Engineer: The target is a DUF5329 family protein from Desulfogranum marinum.

Target sequence: MHYAIAALVVCQTVLFSHVCRADEQEIQYLLTTLSTSECTFSRNGKQYQAAEAFSHLQKKYSHVKKRIHTTEDFIEKVATKSSLSGKKYEVNCTETTRPAGKWLYEILSDYRKKGQ

Starting minibinder: MSEEEEERREREIREFLEKSGLTIIESPEEILLFVDELLEKEYSEEELEEIVKYQFSVKPDKYLEFLRFVNSFGRR

Structure prediction before any mutation:
Amino acid sequence: MHYAIAALVVCQTVLFSHVCRADEQEIQYLLTTLSTSECTFSRNGKQYQAAEAFSHLQKKYSHVKKRIHTTEDFIEKVATKSSLSGKKYEVNCTETTRPAGKWLYEILSDYRKKGQ
Amino acid sequence: MSEEEEERREREIREFLEKSGLTIIESPEEILLFVDELLEKEYSEEELEEIVKYQFSVKPDKYLEFLRFVNSFGRR
């Protein structure tokens, strides 16, 4: 009796570990790709290293996560523009500067191609 | 800079949010994101006016009051 209950709990925990939302996996891939990039990131007229930008976006995401249902929601509501100023975030890679949102959509597109 | 000053600022922000009703009307997490970006640097008067204009188009009354309150911590 005691061991049957424990086995059910362990089974449920394993099942939850295997059932991860595809959107959450995509969002974590975007954040990890950003954090390991050799780019800098502009927000409100100030530049940040990849680790700092990762920490900011992860914190921002954690605050609004209940309202984020799709990966596109994450890009548009968390990673595209400042909630303070409305200014678009920018990514500066090598010799190019571009909107962070477009950069992340390209990464997402590549990720989804590899997944199928 | 001092740990005591940071704790006082946090407490005042929480009290202002609760008193103003911003926590009740909107997600308190969104307001904290707003404060995080506002406190990342010292903004010029012109930059603050641009921020107020933007926020005025979205949530004029609550954010204008909140911006003035939070900005007082950044001035010294």

All structures and interface outcomes here are computed predictions, not measurements.

What happens with D36Q+E40L in the binder's second helix?

Analyst: Asp36 forms a salt bridge with target Lys59. Glu40 pairs with target Arg43 and hydrogen-bonds to Tyr48 and the Lys46 backbone. The variant ranks far lower, with no reliable binding pose. Removing both negative charges probably leaves this basic patch poorly matched.

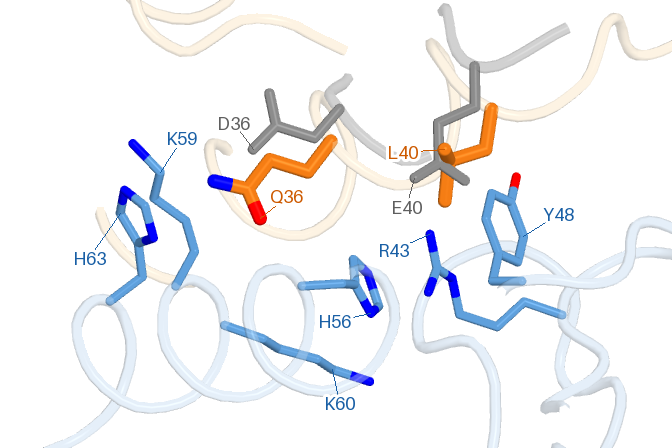
D36Q and E40L near target Arg43, Tyr48 and Lys59, with old side chains gray, new ones orange and target residues blue. Dashes in these pictures mark polar contacts in a single prediction; only those that persist from model to model count as bonds in the text.

Engineer: What about E40D+I51V+Y54E?

Analyst: Besides Glu40, this changes third-helix residues Ile51 and Tyr54, which rest on the target loop at Leu84 and Ser85. It scores below the starting design, and its placement is uncertain. Aspartate keeps the charge but may lack the reach, while the other mutations reduce nonpolar surface.

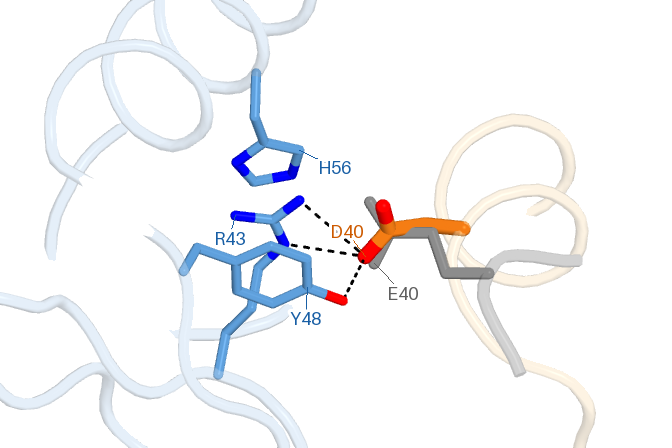
E40D with target Arg43, Tyr48 and His56.

Engineer: And S27P+F34M+Q55R?

Analyst: Loop residue Ser27 grazes target Arg67, Phe34 lies against target Leu84, and Gln55 hydrogen-bonds to the target backbone at Ser83 and Leu84. This variant ranks higher and becomes the current lead. Pro27 makes no lasting contact, and Met34 still meets Leu84. Arg55 keeps the hydrogen bonds and adds packing on Leu84 and Ser85, a plausible but unisolated source of the gain.

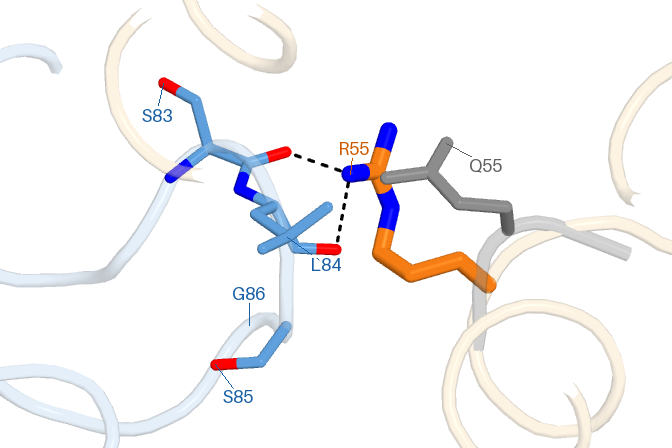
Q55R beside the target loop from Ser83 to Gly86.

Engineer: How does L38V+E42N+Y43F fare?

Analyst: Binder Leu38 and Tyr43 both touch target Leu84, while loop residue Glu42 has no regular partner. It is predicted to bind much more weakly than the current lead. No dependable pose emerges, but the shorter valine or the missing tyrosine hydroxyl could disturb the fit around Leu84.

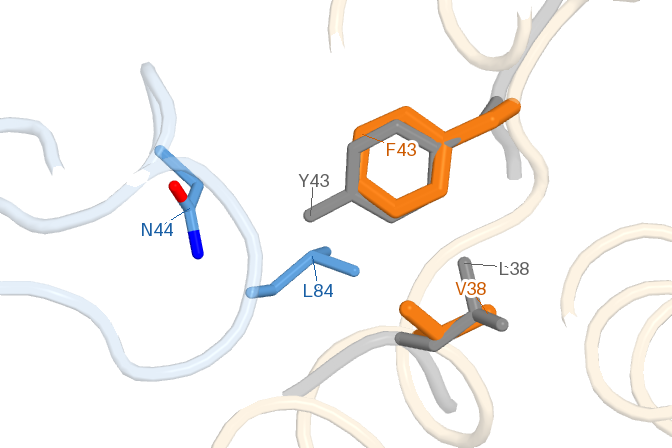
Y43F and L38V overlaid on the earlier design's pose, with target Asn44 and Leu84.

Engineer: What does L32M do alone?

Analyst: Leu32, in the second helix, only brushes target His63. The variant scores above the current lead and replaces it. Methionine has no consistent target contact, but binder Glu29 gains a hydrogen bond to His63, so the benefit may be indirect.

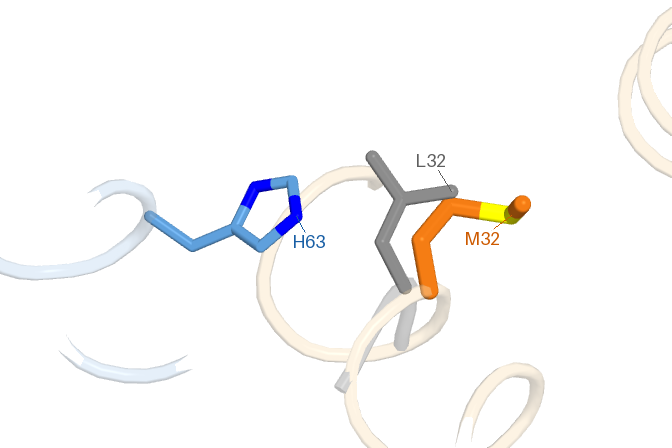
L32M near target His63.

Engineer: Suppose we add L33V+K41E+Y54E.

Analyst: Leu33 sits against target Lys60 and His63, loop residue Lys41 hydrogen-bonds to the target's Asn44 backbone, and Tyr54 covers target Ser85 and Gly86. The combination ranks lower. Val33 keeps its partners and adds Ser83, and Glu41 bonds with Arg43 and Asn44. However, Glu54 loses touch with the target, and binder Glu37 loses its hydrogen bonds to Asn44 and His56, which may outweigh the gains.

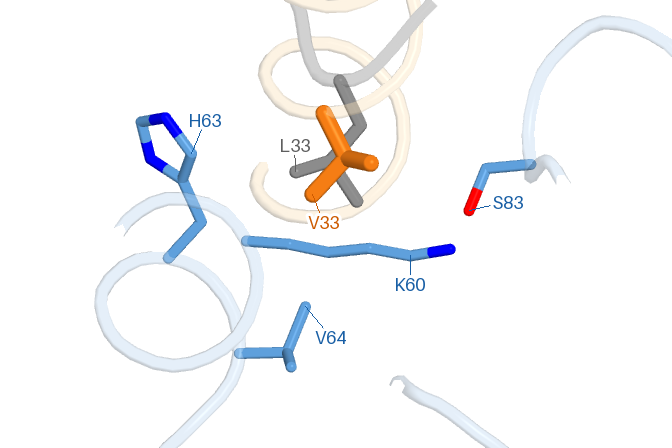
L33V among target Lys60, His63, Val64 and Ser83.

Engineer: And just L33V+K41E?

Analyst: The same Leu33 and Lys41 contacts are at stake, with Tyr54 retained. This is expected to be a far weaker binder than the current lead, and it lacks a trustworthy pose. The pair is therefore unfavorable without Y54E, though the contacts don't explain why it does worse than the triple.

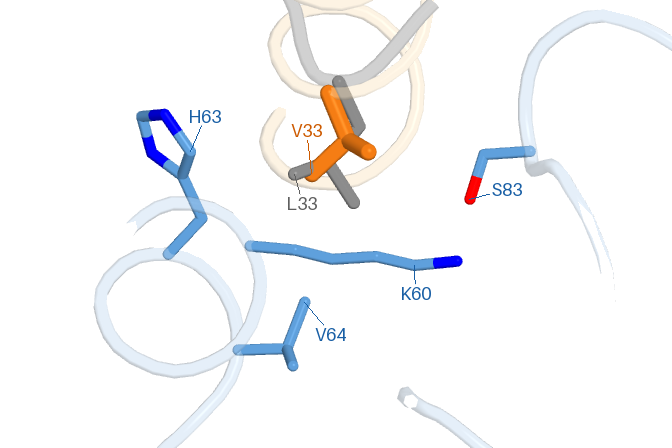
L33V with target Lys60, His63, Val64 and Ser83.

Engineer: Where does I31Y+E50R land?

Analyst: Neither Ile31 in the second helix nor Glu50 in the third holds a target contact. The variant ranks higher and is carried forward. The new side chains also stay clear, so the effect is presumably indirect. Binder Glu6 and Glu30 gain salt bridges to target Lys59 and Lys77, and Met32 meets His63, while Tyr54's loop packing and Glu29's hydrogen bond disappear.

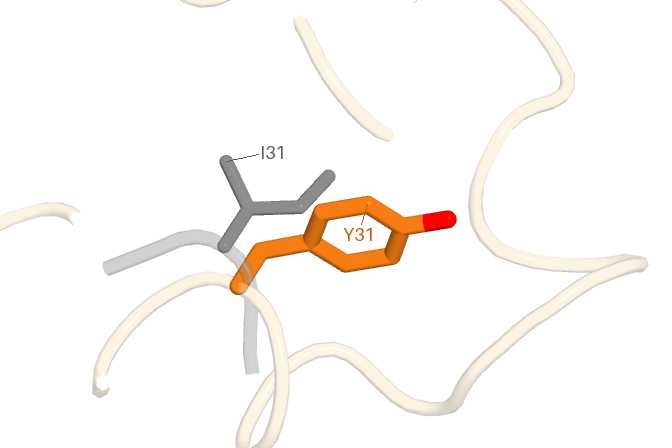
I31Y, with no target residue close enough to draw.

Engineer: What about L33W+I51V?

Analyst: Leu33 now nestles among target Lys60, His63, Val64 and Ser83, and Ile51 touches target Leu84. This scores far below the current lead. Val51 still reaches Leu84, but Trp33 retains only His63, and the binder loses its Glu30 bridge to Lys77 and its Arg55 hydrogen bond to Leu84. Tryptophan may be too bulky for that niche.

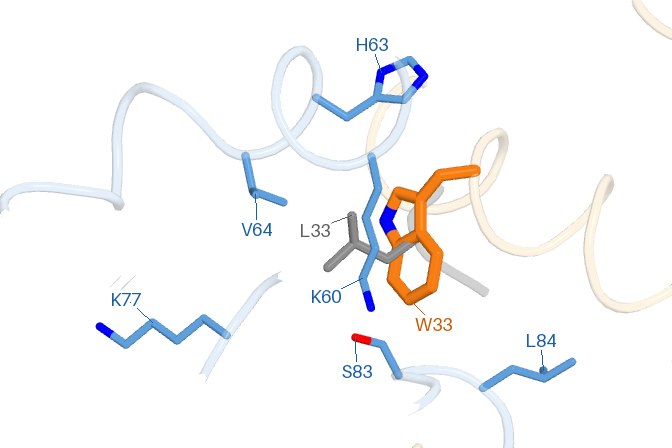
L33W with target Lys60, His63, Val64, Lys77, Ser83 and Leu84.

Engineer: And E40F+R55W?

Analyst: Glu40 links to target Arg43, Lys46 and Tyr48, while Arg55 hydrogen-bonds to the target's Ser83 and Leu84 backbone. Predicted binding is much weaker, with no settled pose. Phenylalanine cannot form a salt bridge, and rigid tryptophan is unlikely to reproduce arginine's hydrogen bonds.

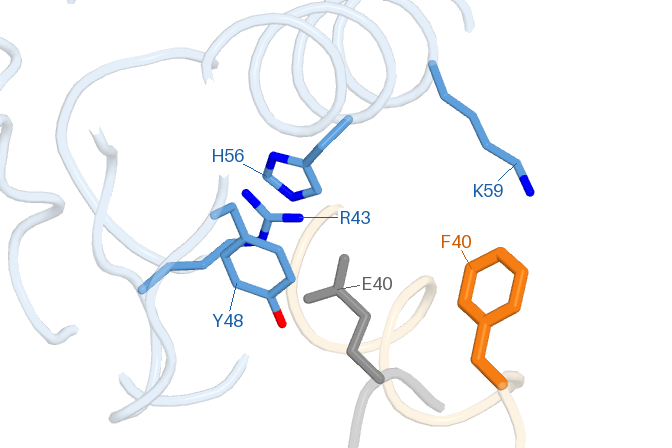
E40F overlaid on the earlier design's pose, near target Arg43, Tyr48, His56 and Lys59.

Engineer: How about E30Q+E37R+E40Q?

Analyst: Glu30 pairs with target Arg67 and Lys77, and Glu40 with target Arg43. Between them on the helix, Glu37 hydrogen-bonds to target Asn44, His56, Ser82 and Tyr89. The variant ranks far lower and cannot be placed reliably. Stripping these acids and adding a positive charge likely clashes with the basic target surface.

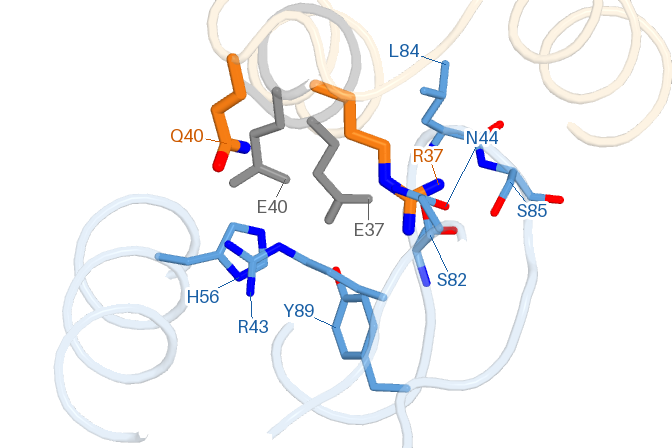
E37R and E40Q overlaid on the earlier design's pose, near target Arg43, Asn44, His56, Ser82 and Tyr89.

Engineer: What comes of K41A+I51L?

Analyst: Lys41 bonds to the target's Asn44 backbone and leans on Lys46, while Ile51 contacts target Leu84. The pair scores well below the current lead. Leu51 touches Leu84 and Ser85, and Ala41 still meets Lys46, but the Asn44 bond goes, as do the binder's Glu6 and Glu30 bridges to Lys59 and Lys77. Lys41 may help position the binder, although I51L could share the blame.

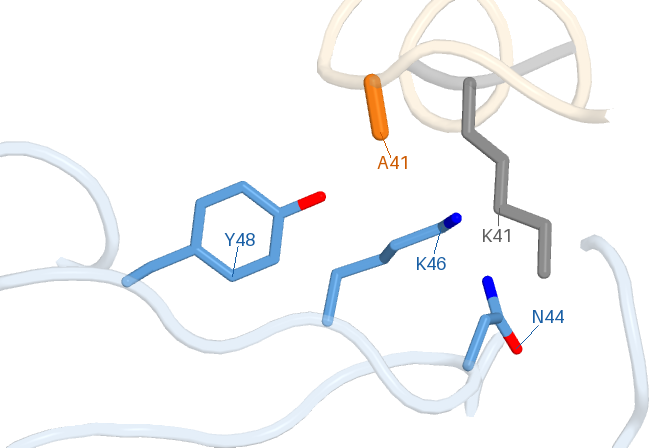
K41A beside target Asn44, Lys46 and Tyr48.

Engineer: And E29A+E37Q+E40Q?

Analyst: Glu29 rests on target His63, Glu37 supplies the central hydrogen bonds, and Glu40 pairs with target Arg43. This is expected to be a much weaker binder, and its pose is unresolved. Glutamine resembles glutamate in size, which suggests that charge matters, though E29A confounds the comparison.

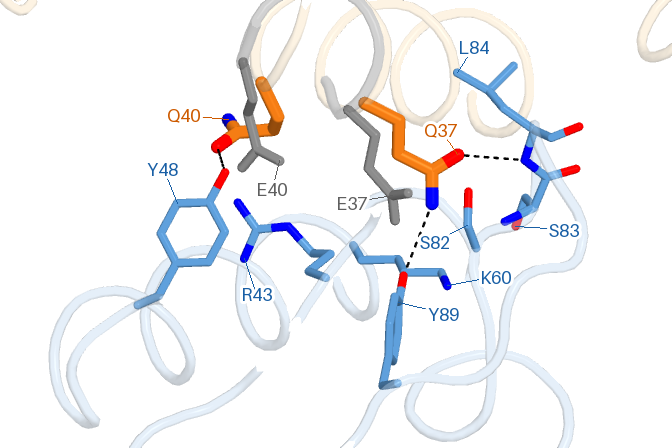
E37Q and E40Q with target Arg43, Tyr48, Ser82 and Tyr89.

Engineer: What happens with E29V+I51L+L67K?

Analyst: Glu29 touches target His63, while Ile51 and fourth-helix Leu67 both contact target Leu84. The variant falls far below the current lead in rank, without a credible pose. Putting charged lysine into the nonpolar cluster around Leu84 is one plausible cause.

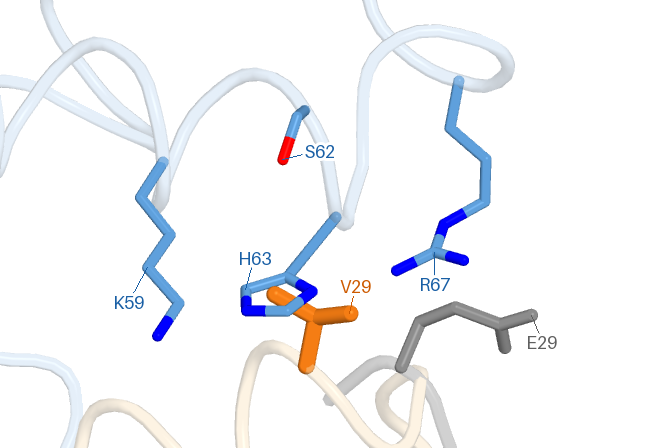
E29V overlaid on the earlier design's pose, near target Lys59, Ser62, His63 and Arg67.

Engineer: How does E45D+G74K compare?

Analyst: Glu45 in the third helix and Gly74 in the fourth have no persistent target contacts. The variant is predicted to bind more tightly and becomes the current lead. Neither replacement engages the target. Binder Glu29 gains a salt bridge to target Arg67, but the contacts don't reveal why.

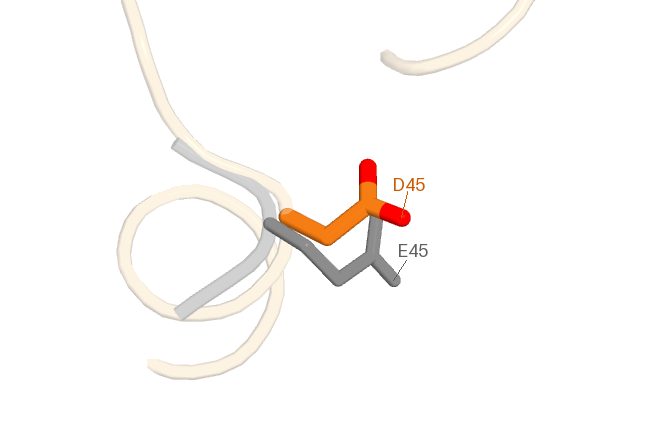
E45D, with no target residue near enough to show.

Engineer: What about M32F+D36L+Y43W?

Analyst: Met32 touches target His63, Asp36 pairs with target Lys59 and hydrogen-bonds to His63, and Tyr43 meets target Leu84. This ranks higher and takes over as the current lead. Phe32 stays on His63, Leu36 lies along Lys59 and Lys60, and Trp43 spans Asn44 and Leu84. Lysine's long hydrocarbon stem can pack against leucine, so added burial may offset Lys59's lost bridges to Asp36 and Glu6. Evidently position 36 need not be acidic.

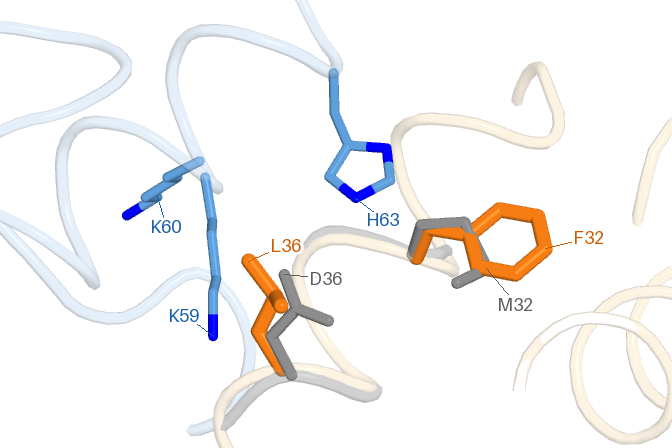
D36L and M32F with target Lys59, Lys60 and His63.

Engineer: And L33F+E37R+I51Q?

Analyst: Leu33 fills the niche by target Val64, Glu37 holds its hydrogen-bond network, and Ile51 covers target Leu84 and Ser85. The variant scores far lower, with no convincing pose. Crowding at 33, charge reversal at 37 and polarity at 51 could each contribute.

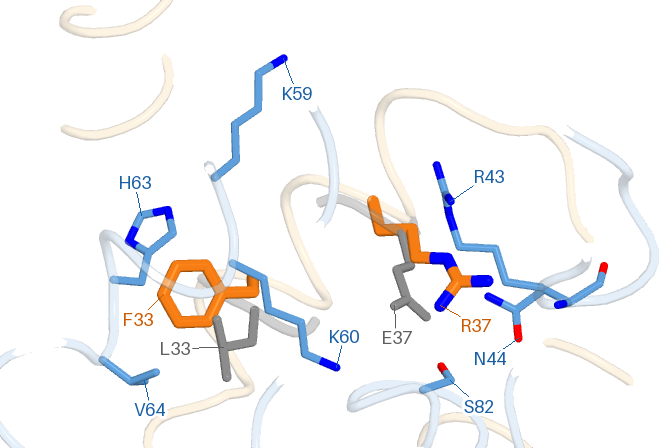
E37R and L33F overlaid on the earlier design's pose, near target Asn44, Lys60, His63, Val64 and Ser82.

Engineer: What does L33V+M34L do?

Analyst: Leu33 contacts target Lys60, His63, Val64 and Ser83, and Met34 contacts target Leu84. It ranks about level, so the current lead stays. Val33 gives up Val64 and Ser83, while Leu34 reaches both Ser83 and Leu84, perhaps compensating. Valine's tolerance here hints that K41E drove the earlier L33V+K41E decline, though the background differs.

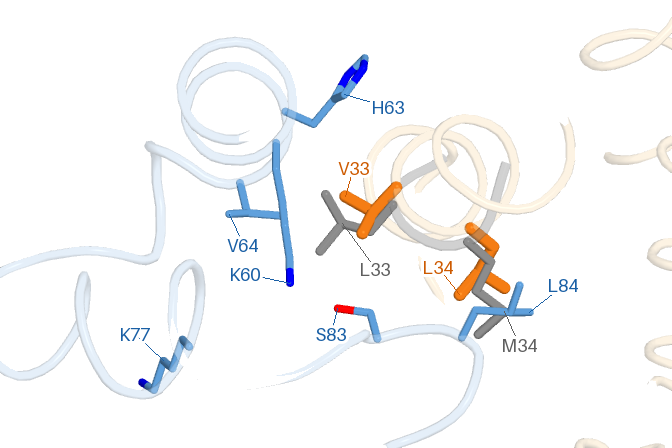
L33V and M34L with target Lys60, His63, Val64, Lys77, Ser83 and Leu84.

Engineer: Which design is best overall?

Analyst: The one completed by M32F+D36L+Y43W, which also carries S27P+I31Y+F34M+E45D+E50R+Q55R+G74K. It ranks far above the start, with a confidently predicted interface.

Final sequence: MSEEEEERREREIREFLEKSGLTIIEPPEEYFLMVLELLEKEWSDEELERIVKYRFSVKPDKYLEFLRFVNSFKRR

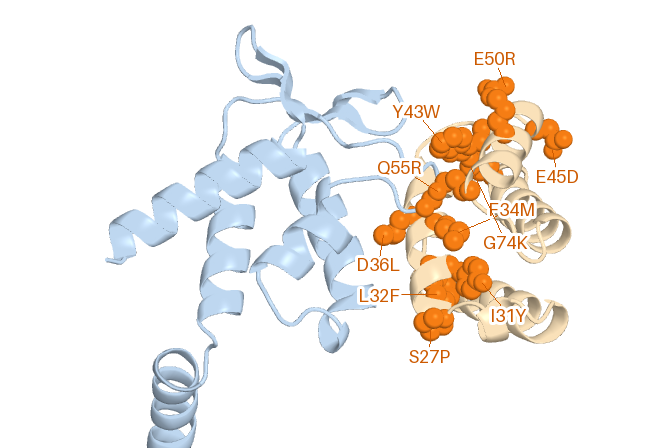
The final complex, with the target pale blue, the binder pale orange and side chains that differ from the start as orange spheres.

Engineer: So what does this target want from a binder?

Analyst: The predictions favor acidic anchors alongside well-fitted nonpolar packing. Binder Glu37 bonds to target Asn44, His56, Ser82 and Tyr89, Glu40 meets Arg43 and Tyr48, and Glu29 and Glu30 face the basic patch of Arg67 and Lys77. Every variant replacing one of these ranks lower, though always with other mutations present.

Target Leu84 suits a hydrophobic surround, supplied by binder Met34, Leu38, Trp43, Ile51 and Leu67. Binder Arg55 and Lys41 provide long hydrogen-bond donors to the target backbone. Along the target helix from Lys59 to Val64, the favored design has phenylalanine at binder position 32 and leucines at 33 and 36.

The predictions argue against neutralizing or reversing the glutamate anchors, replacing Lys41, putting aromatics at 33, or bringing polar side chains into the cluster around target Leu84.